# Reshaping a minibinder for ribonuclease VapC

The starting design was a helical minibinder of 76 residues, set against ribonuclease VapC from a Chloroflexota bacterium. The structures and changes in binding described here were all computed, and none was measured.

Target sequence: MILLDTDVVVDCLRGLPAADVWLRESADQMFAIPGIVAMELIVGCRDKADLQRTQAFISLFDVIWPEAPEIKRAFDLLVAYRLQFGVSIPDCIVAAIALERGMTLYTFNLKHYRMFPGLEVREPYTRARVPEK

Starting design: MLNQVRKQFIILWQAQSRSKKARKEAYDELLEEIRKLIEKSGDKEKFIELFEYLMKQWPKDDDVYKLAKELYEELQ

Predicted structure:
Amino acid sequence: MILLDTDVVVDCLRGLPAADVWLRESADQMFAIPGIVAMELIVGCRDKADLQRTQAFISLFDVIWPEAPEIKRAFDLLVAYRLQFGVSIPDCIVAAIALERGMTLYTFNLKHYRMFPGLEVREPYTRARVPEK
Amino acid sequence: MLNQVRKQFIILWQAQSRSKKARKEAYDELLEEIRKLIEKSGDKEKFIELFEYLMKQWPKDDDVYKLAKELYEELQ
Repeated sequence: MILLDTDVVVDCLRGLPAADVWLRESADQMFAIPGIVAMELIVGCRDKADLQRTQAFISLFDVIWPEAPEIKRAFDLLVAYRLQFGVSIPDCIVAAIALERGMTLYTFNLKHYRMFPGLEVREPYTRARVPEK
Repeated sequence: MLNQVRKQFIILWQAQSRSKKARKEAYDELLEEIRKLIEKSGDKEKFIELFEYLMKQWPKDDDVYKLAKELYEELQ
């Protein structure tokens, strides 16, 4: 089970080649997006056409709306790590879902999640281009 | 099963950048694959709900809408 963070979903929505390849190569994986990530995508919409396209895209994914235990766990993560690491409410909710359900989180923001004990976090793909030597 | 069907719709969505012929072939292949998944499941209520949801979210001229509608009508 794979949980996708906002930055990965945005790459997929934009049709970035590396994201398209990764989606196809991961076809045997079960994907989900957190409800808070779906909400962040909606916040980013600028007009009605963008909103409709984004809602349609979200409809292709299994969306996990957290249950009360997951929200309570997100609160505990916020209490434990806010002062030292500045963790955000969205990141705590995403982490709590992944921890409660035993999912691997895919994101490019590894530093935002490395403080959460037991959370498995990975980047979905490496950059397709190697920097010029 | 339901997640497997969602993945077929994602593959259909990705095919939008291909030629008309390749899109048609993808559509026909995915239709048949989803039919097989529904048959193996034996539980059609969740599939009906998914197809209704996709029909609400996608424009009627989109292949996602068309595939969802065709499958929905087969389950009636």

The binder's first helix lay across the target. Its Asn3, Arg6 and Lys7 hydrogen-bonded to the target backbone at Phe31, Ser59 and Ala27, respectively, while its Ile10 and Trp13 shared a hydrophobic patch formed by target Cys12, Phe57, Leu60 and Phe61. The binder's third helix gathered around target Ser59, and just beyond it, binder Trp58 hydrogen-bonded to that serine and to the backbone of target Ala56.

## Round 1: W13F and Q57M

W13F and Q57M together were predicted to stabilize the complex. On the first helix, Phe13 kept the tryptophan's contacts with target Phe57 and Leu60 and traded Cys12 for Leu13. On the third, Met57 stayed against target Ser59 and exchanged Ala56 for Gln55. A smaller ring or a less polar chain may have fitted better, but their effects could not be separated. Both were carried forward.

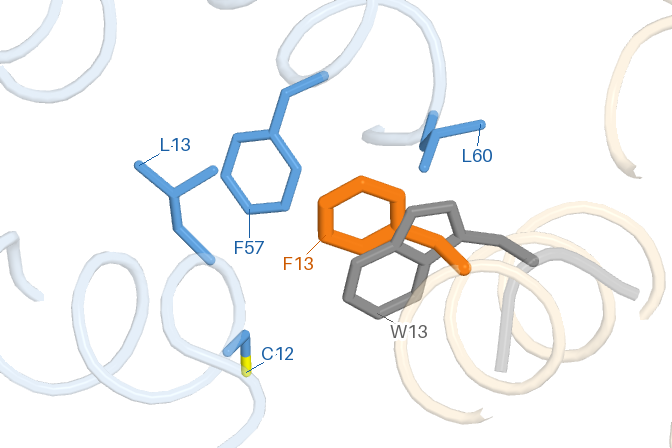
W13F beside target Cys12, Leu13, Phe57 and Leu60, with the old side chain gray, the new one orange and target residues blue. The close-ups each come from a single predicted structure, whose polar contacts are dashed; a bond that most other predictions lack is treated as absent in the text.

## Round 2: K7E

With K7E, the modelled interaction got weaker. Binder Lys7 had been hydrogen-bonding to the backbone of target Ser26 and Gln29. Glutamate cannot donate to backbone carbonyls, and it kept only a contact with target Phe31. Binder Arg6 lost backbone bonds too, suggesting that the disturbance spread. Lysine stayed.

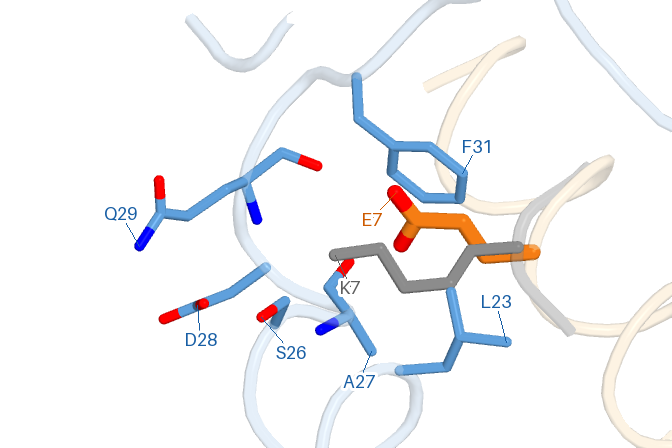
K7E near target Ser26, Ala27, Gln29 and Phe31.

## Round 3: Q14M

The predicted effect of Q14M was positive. On the first helix, Gln14 had touched only target Asp20, whereas methionine also reached Cys12, Gly15 and Ala19. Its flexible, nonpolar chain probably suited the surface formed by these small residues. Met14 joined the best design so far.

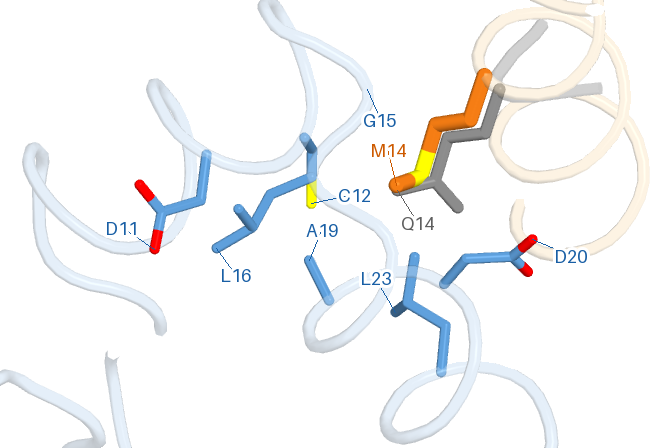
Q14M among target Cys12, Gly15, Ala19 and Asp20.

## Round 4: K7I and M57D

The pair K7I and M57D was predicted to bind much worse. Binder Ile7 gave up the lysine's hydrogen bonds and rested against target Ala27 and Phe31. Binder Asp57 merely grazed target Ala56 and Ser59, where methionine had lain against Gln55 and Ser59. Either the lost bonds or the short, charged aspartate could have been responsible, and neither substitution was kept.

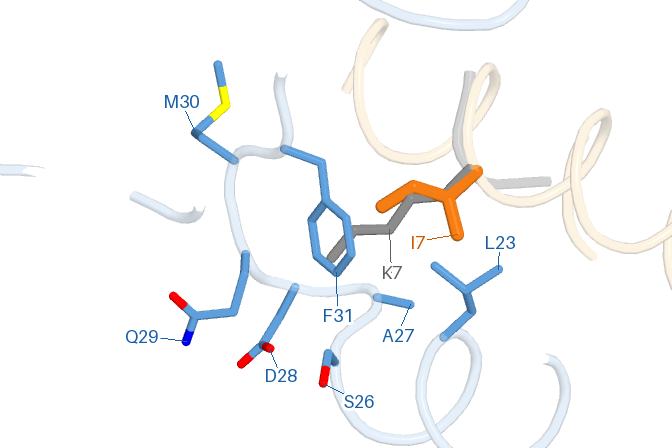
K7I near target Ser26, Ala27, Gln29 and Phe31.

## Round 5: N3P and M14L

N3P with M14L was predicted to destabilize the complex severely. Proline has no hydrogen-bond donor, and binder position 3 lost its bond to the backbone of target Phe31. Binder Leu14, branched and shorter than methionine, reached only target Cys12. Both ends of the helix lost contacts, so the blame could not be assigned, and the pair was dropped.

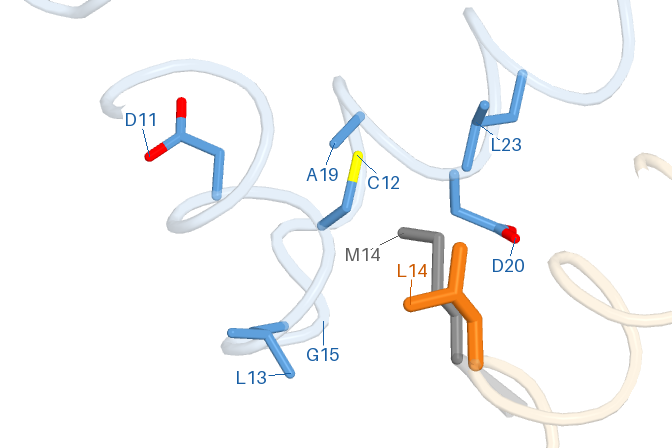
M14L near target Cys12, Gly15, Ala19 and Asp20.

## Round 6: N3W, R6H and I11Y

Combining N3W, R6H and I11Y had a negative predicted effect. Binder Trp3 lay along target Asp28, Gln29 and Met30 without the asparagine's bond to Phe31. Binder His6 bonded to the backbone of target Leu60, replacing arginine's bonds to Ser59 and Phe61. Binder Tyr11 added a backbone bond to target Leu23, apparently too little to compensate. None was retained.

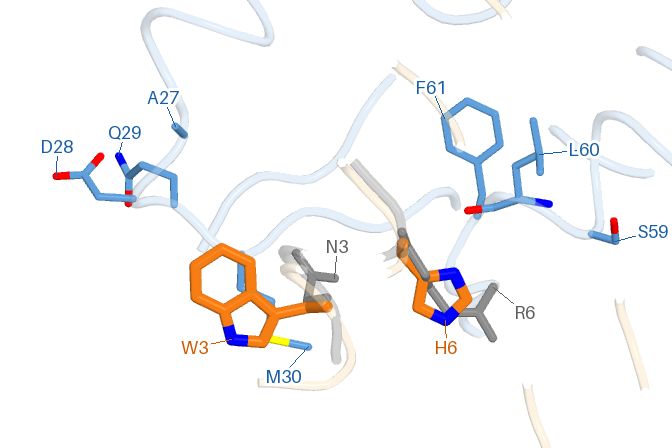
N3W and R6H with target Asp28, Gln29, Met30, Ser59, Leu60 and Phe61.

## Round 7: Y53A

Y53A left predicted binding essentially unchanged. The tyrosine on the third helix had leaned against target Ser59, and alanine made no lasting contact. That ring therefore seemed to contribute little, though the best design so far kept it.

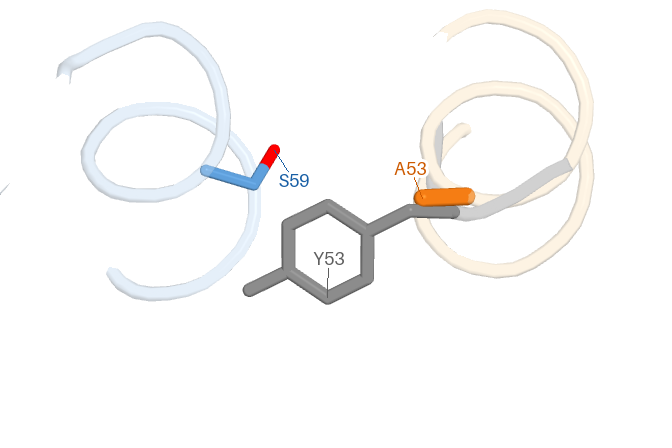
Y53A beside target Ser59.

## Round 8: K7F and F13L

Under K7F and F13L, the modelled interaction got far weaker. The binder could no longer be placed reliably, so there were no new contacts to interpret. The substitutions removed the lysine's backbone bonds and the ring facing target Leu13, Phe57 and Leu60, but which mattered more was unclear. Both were discarded.

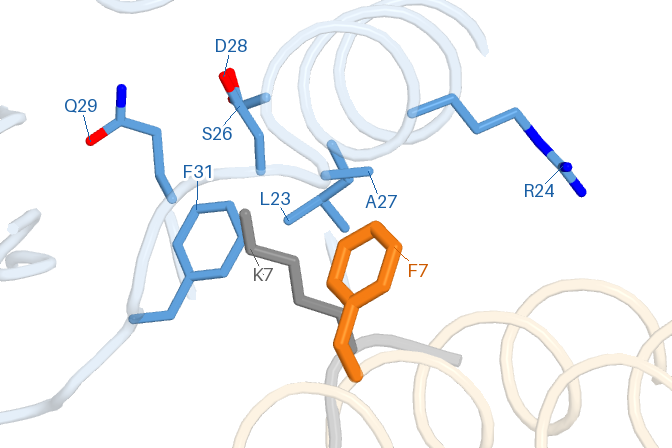
K7F with target Leu23, Ser26, Ala27, Gln29 and Phe31.

## Round 9: M14A and S17V

The variant carrying M14A and S17V was predicted to bind far worse. Binder Ala14 only brushed target Cys12 and Gly15 and no longer reached Ala19 or Asp20. Binder Val17 met target Arg14, where serine had skimmed Gly15. Losing the methionine's reach was a plausible cause, although valine may have shared in it. The pair was set aside.

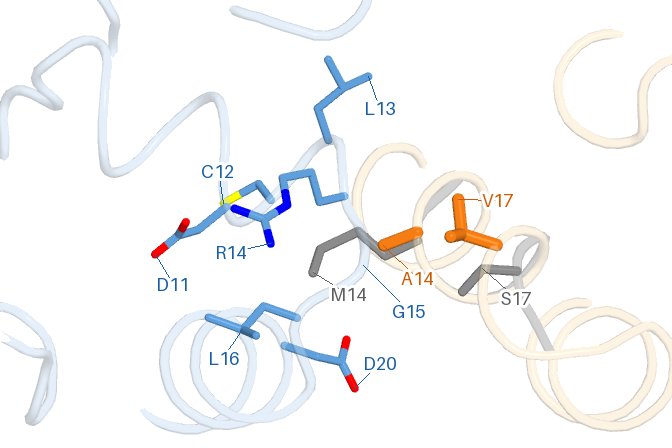
M14A and S17V near target Cys12, Arg14, Gly15 and Asp20.

## Round 10: K7I, Q8W and L50F

Together, K7I, Q8W and L50F made the modelled interaction stronger. Binder Ile7 exchanged the lysine's hydrogen bonds for nonpolar contact with target Leu23, Ala27 and Phe31. Binder Trp8 covered target Ala27, where glutamine had made no lasting contact, and Phe50 on the third helix came just within reach of target Ser59.

All three were carried forward, with no way to credit any one. Since Ile7 was tolerated here, Asp57 became the likelier cause of the loss in round 4.

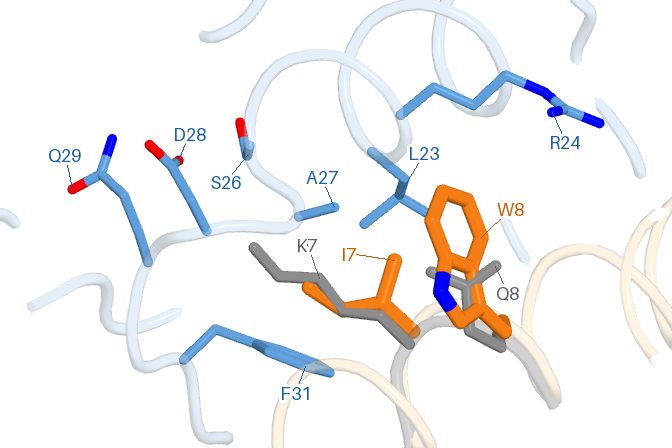
K7I and Q8W with target Leu23, Ala27 and Phe31.

## Round 11: Q16E and W58F

Q16E and W58F had a neutral predicted effect. Binder Glu16, on the first helix, formed a new salt bridge with target Arg53. In the loop, Phe58 still touched target Ala56 and Leu60 but lost the tryptophan's hydrogen bonds and its contact with Phe57. The changes may have cancelled, or both may have been minor. Neither was adopted.

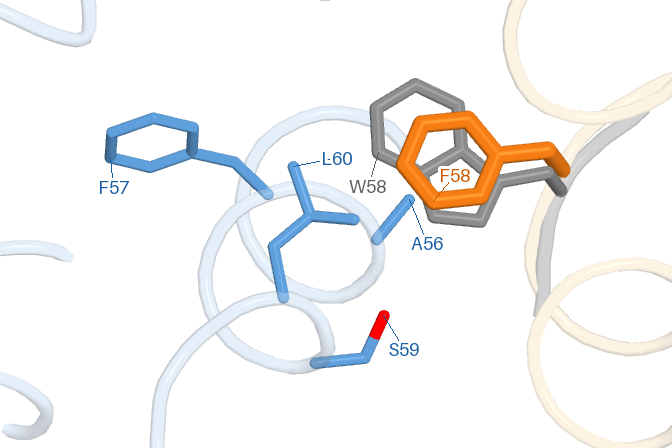
W58F beside target Ala56, Phe57, Ser59 and Leu60.

## Round 12: I10V, F13Y and W58F

I10V, F13Y and W58F were predicted to bind about as well as the best design so far. Binder Val10 still met target Leu60 and Phe61, and Tyr13 kept all the phenylalanine's partners. Phe58 again lacked the indole's hydrogen bonds, this time with no new salt bridge, suggesting that those bonds were dispensable. The design stayed as it was.

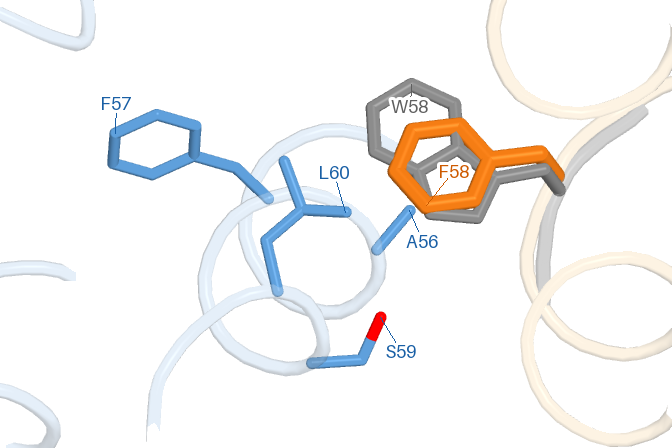
W58F with target Ala56, Phe57, Ser59 and Leu60.

## Round 13: I10V, L37A and K60E

With I10V, L37A and K60E, the modelled interaction held steady. Binder Val10 again preserved the contacts with target Leu60 and Phe61, so one carbon fewer seemed acceptable there. Binder positions 37, in the second helix, and 60, in a loop, had no lasting target contact before or after. Nothing was carried forward.

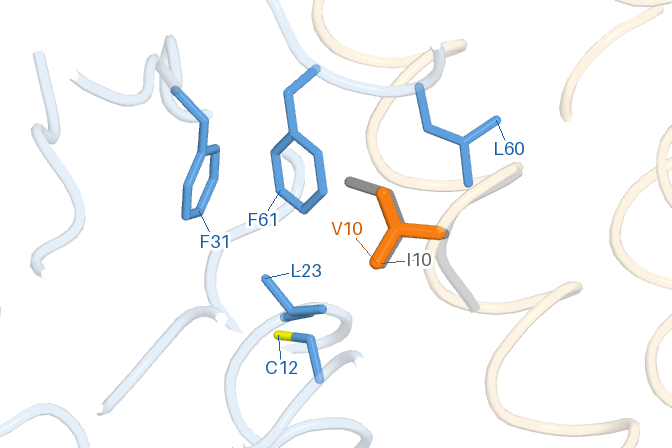
I10V near target Leu60 and Phe61.

## Round 14: R18F and V64F

The predicted effect of R18F and V64F was strongly negative. In the loop after the first helix, Phe18 lost the arginine's glancing contact with target Asp20. On the fourth helix, Phe64 pressed against target Leu60, while binder Leu54 lost that leucine and Trp58 lost target Phe57. Crowding or a lost charge attraction might have contributed, though these modest shifts did not clearly explain so large a drop. Both were rejected.

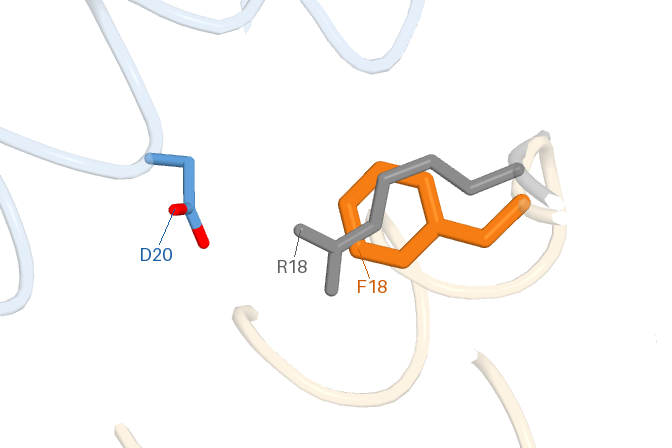
R18F near target Asp20.

## Round 15: E32S and W58F

E32S with W58F was predicted neither to stabilize nor to destabilize the complex appreciably. Binder position 32, on the second helix, stayed clear of the target. Phe58 once more lay against target Ala56 and Leu60 without hydrogen bonds, pointing to the ring's bulk as its useful feature. Neither substitution was kept.

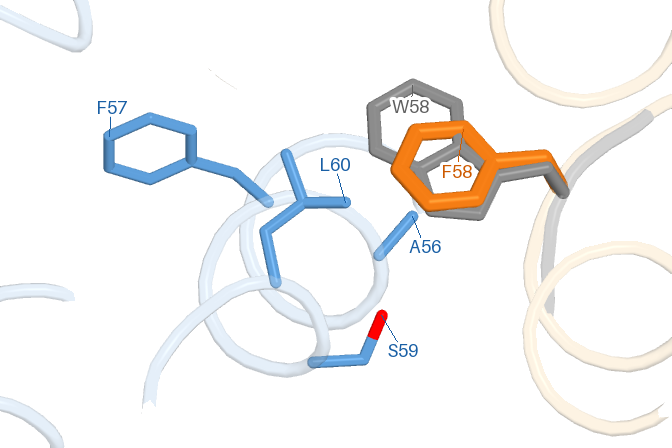
W58F against target Ala56, Phe57, Ser59 and Leu60.

## Round 16: Q4A, R6Q and F13A

Q4A, R6Q and F13A were predicted to destabilize the complex greatly, and the binder's position became uncertain. Binder Gln4 had touched target Ala27 and Asp28, Arg6 had bonded to the target backbone from Ser59 to Phe61, and Phe13 had occupied the hydrophobic patch. Shortening all three probably removed too much support, and they were left out.

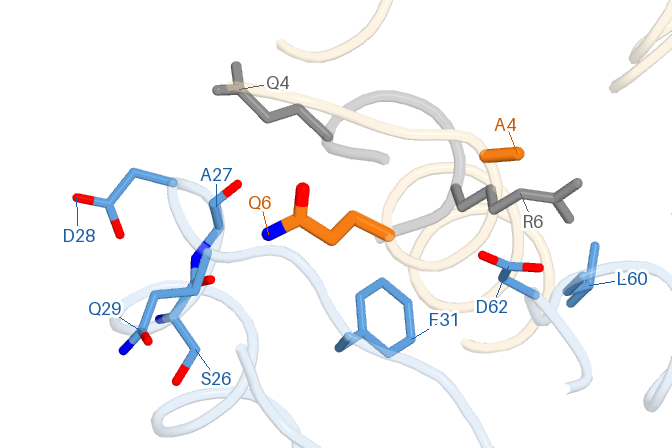
R6Q and Q4A, with the variant laid onto the earlier design's pose, near target Ala27, Asp28, Leu60 and Asp62.

## Round 17: L30A and W58F

For L30A and W58F, the predicted effect was negligible. Binder position 30, in the second helix, had no lasting target contact as leucine or alanine. Phe58 again lost the tryptophan's hydrogen bonds while keeping target Ala56 and Leu60. The best design so far was unchanged.

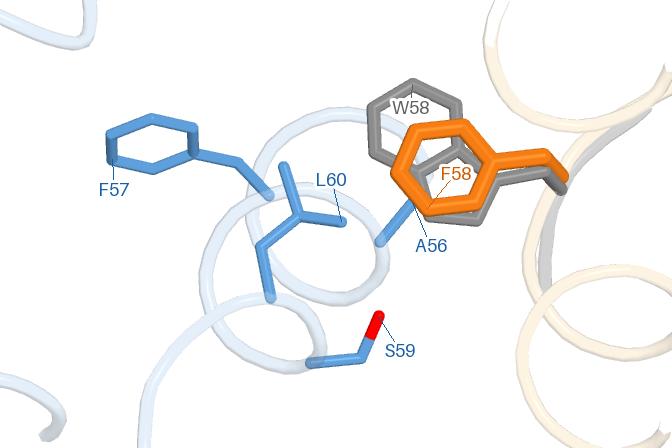
W58F next to target Ala56, Phe57, Ser59 and Leu60.

## The final design and what the target asks for

The overall best came from round 10 and carried K7I, Q8W, W13F, Q14M, L50F and Q57M. It was predicted to bind far better than the start, with a confidently modelled interface.

Final design: MLNQVRIWFIILFMAQSRSKKARKEAYDELLEEIRKLIEKSGDKEKFIEFFEYLMKMWPKDDDVYKLAKELYEELQ

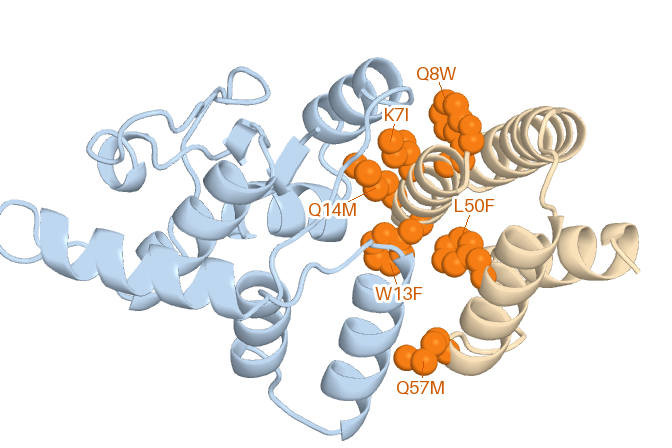
The whole final complex, with the target pale blue, the binder pale orange and side chains that differ from the start as orange spheres.

The predictions favored a nonpolar face along the binder's first helix: Ile7 against target Leu23, Ala27 and Phe31, Trp8 over Ala27, and Ile11 beside Leu23 and Arg24. They accepted isoleucine or valine at binder position 10, and phenylalanine or tyrosine at 13, around target Leu60. The clearest single gain was the long, flexible Met14, spanning target Cys12 to Asp20.

They also favored keeping binder Asn3 and Arg6 as hydrogen-bond donors to the target backbone, with methionine at binder position 57 and either tryptophan or phenylalanine at 58. Binder Tyr53 appeared optional.

Among things to avoid, glutamate at binder position 7 was the only one tested alone. The predictions also disfavored combinations that replaced binder Asn3 or Arg6, removed the ring at 13, shortened Met14, put aspartate at 57, or placed phenylalanine at both 18 and 64.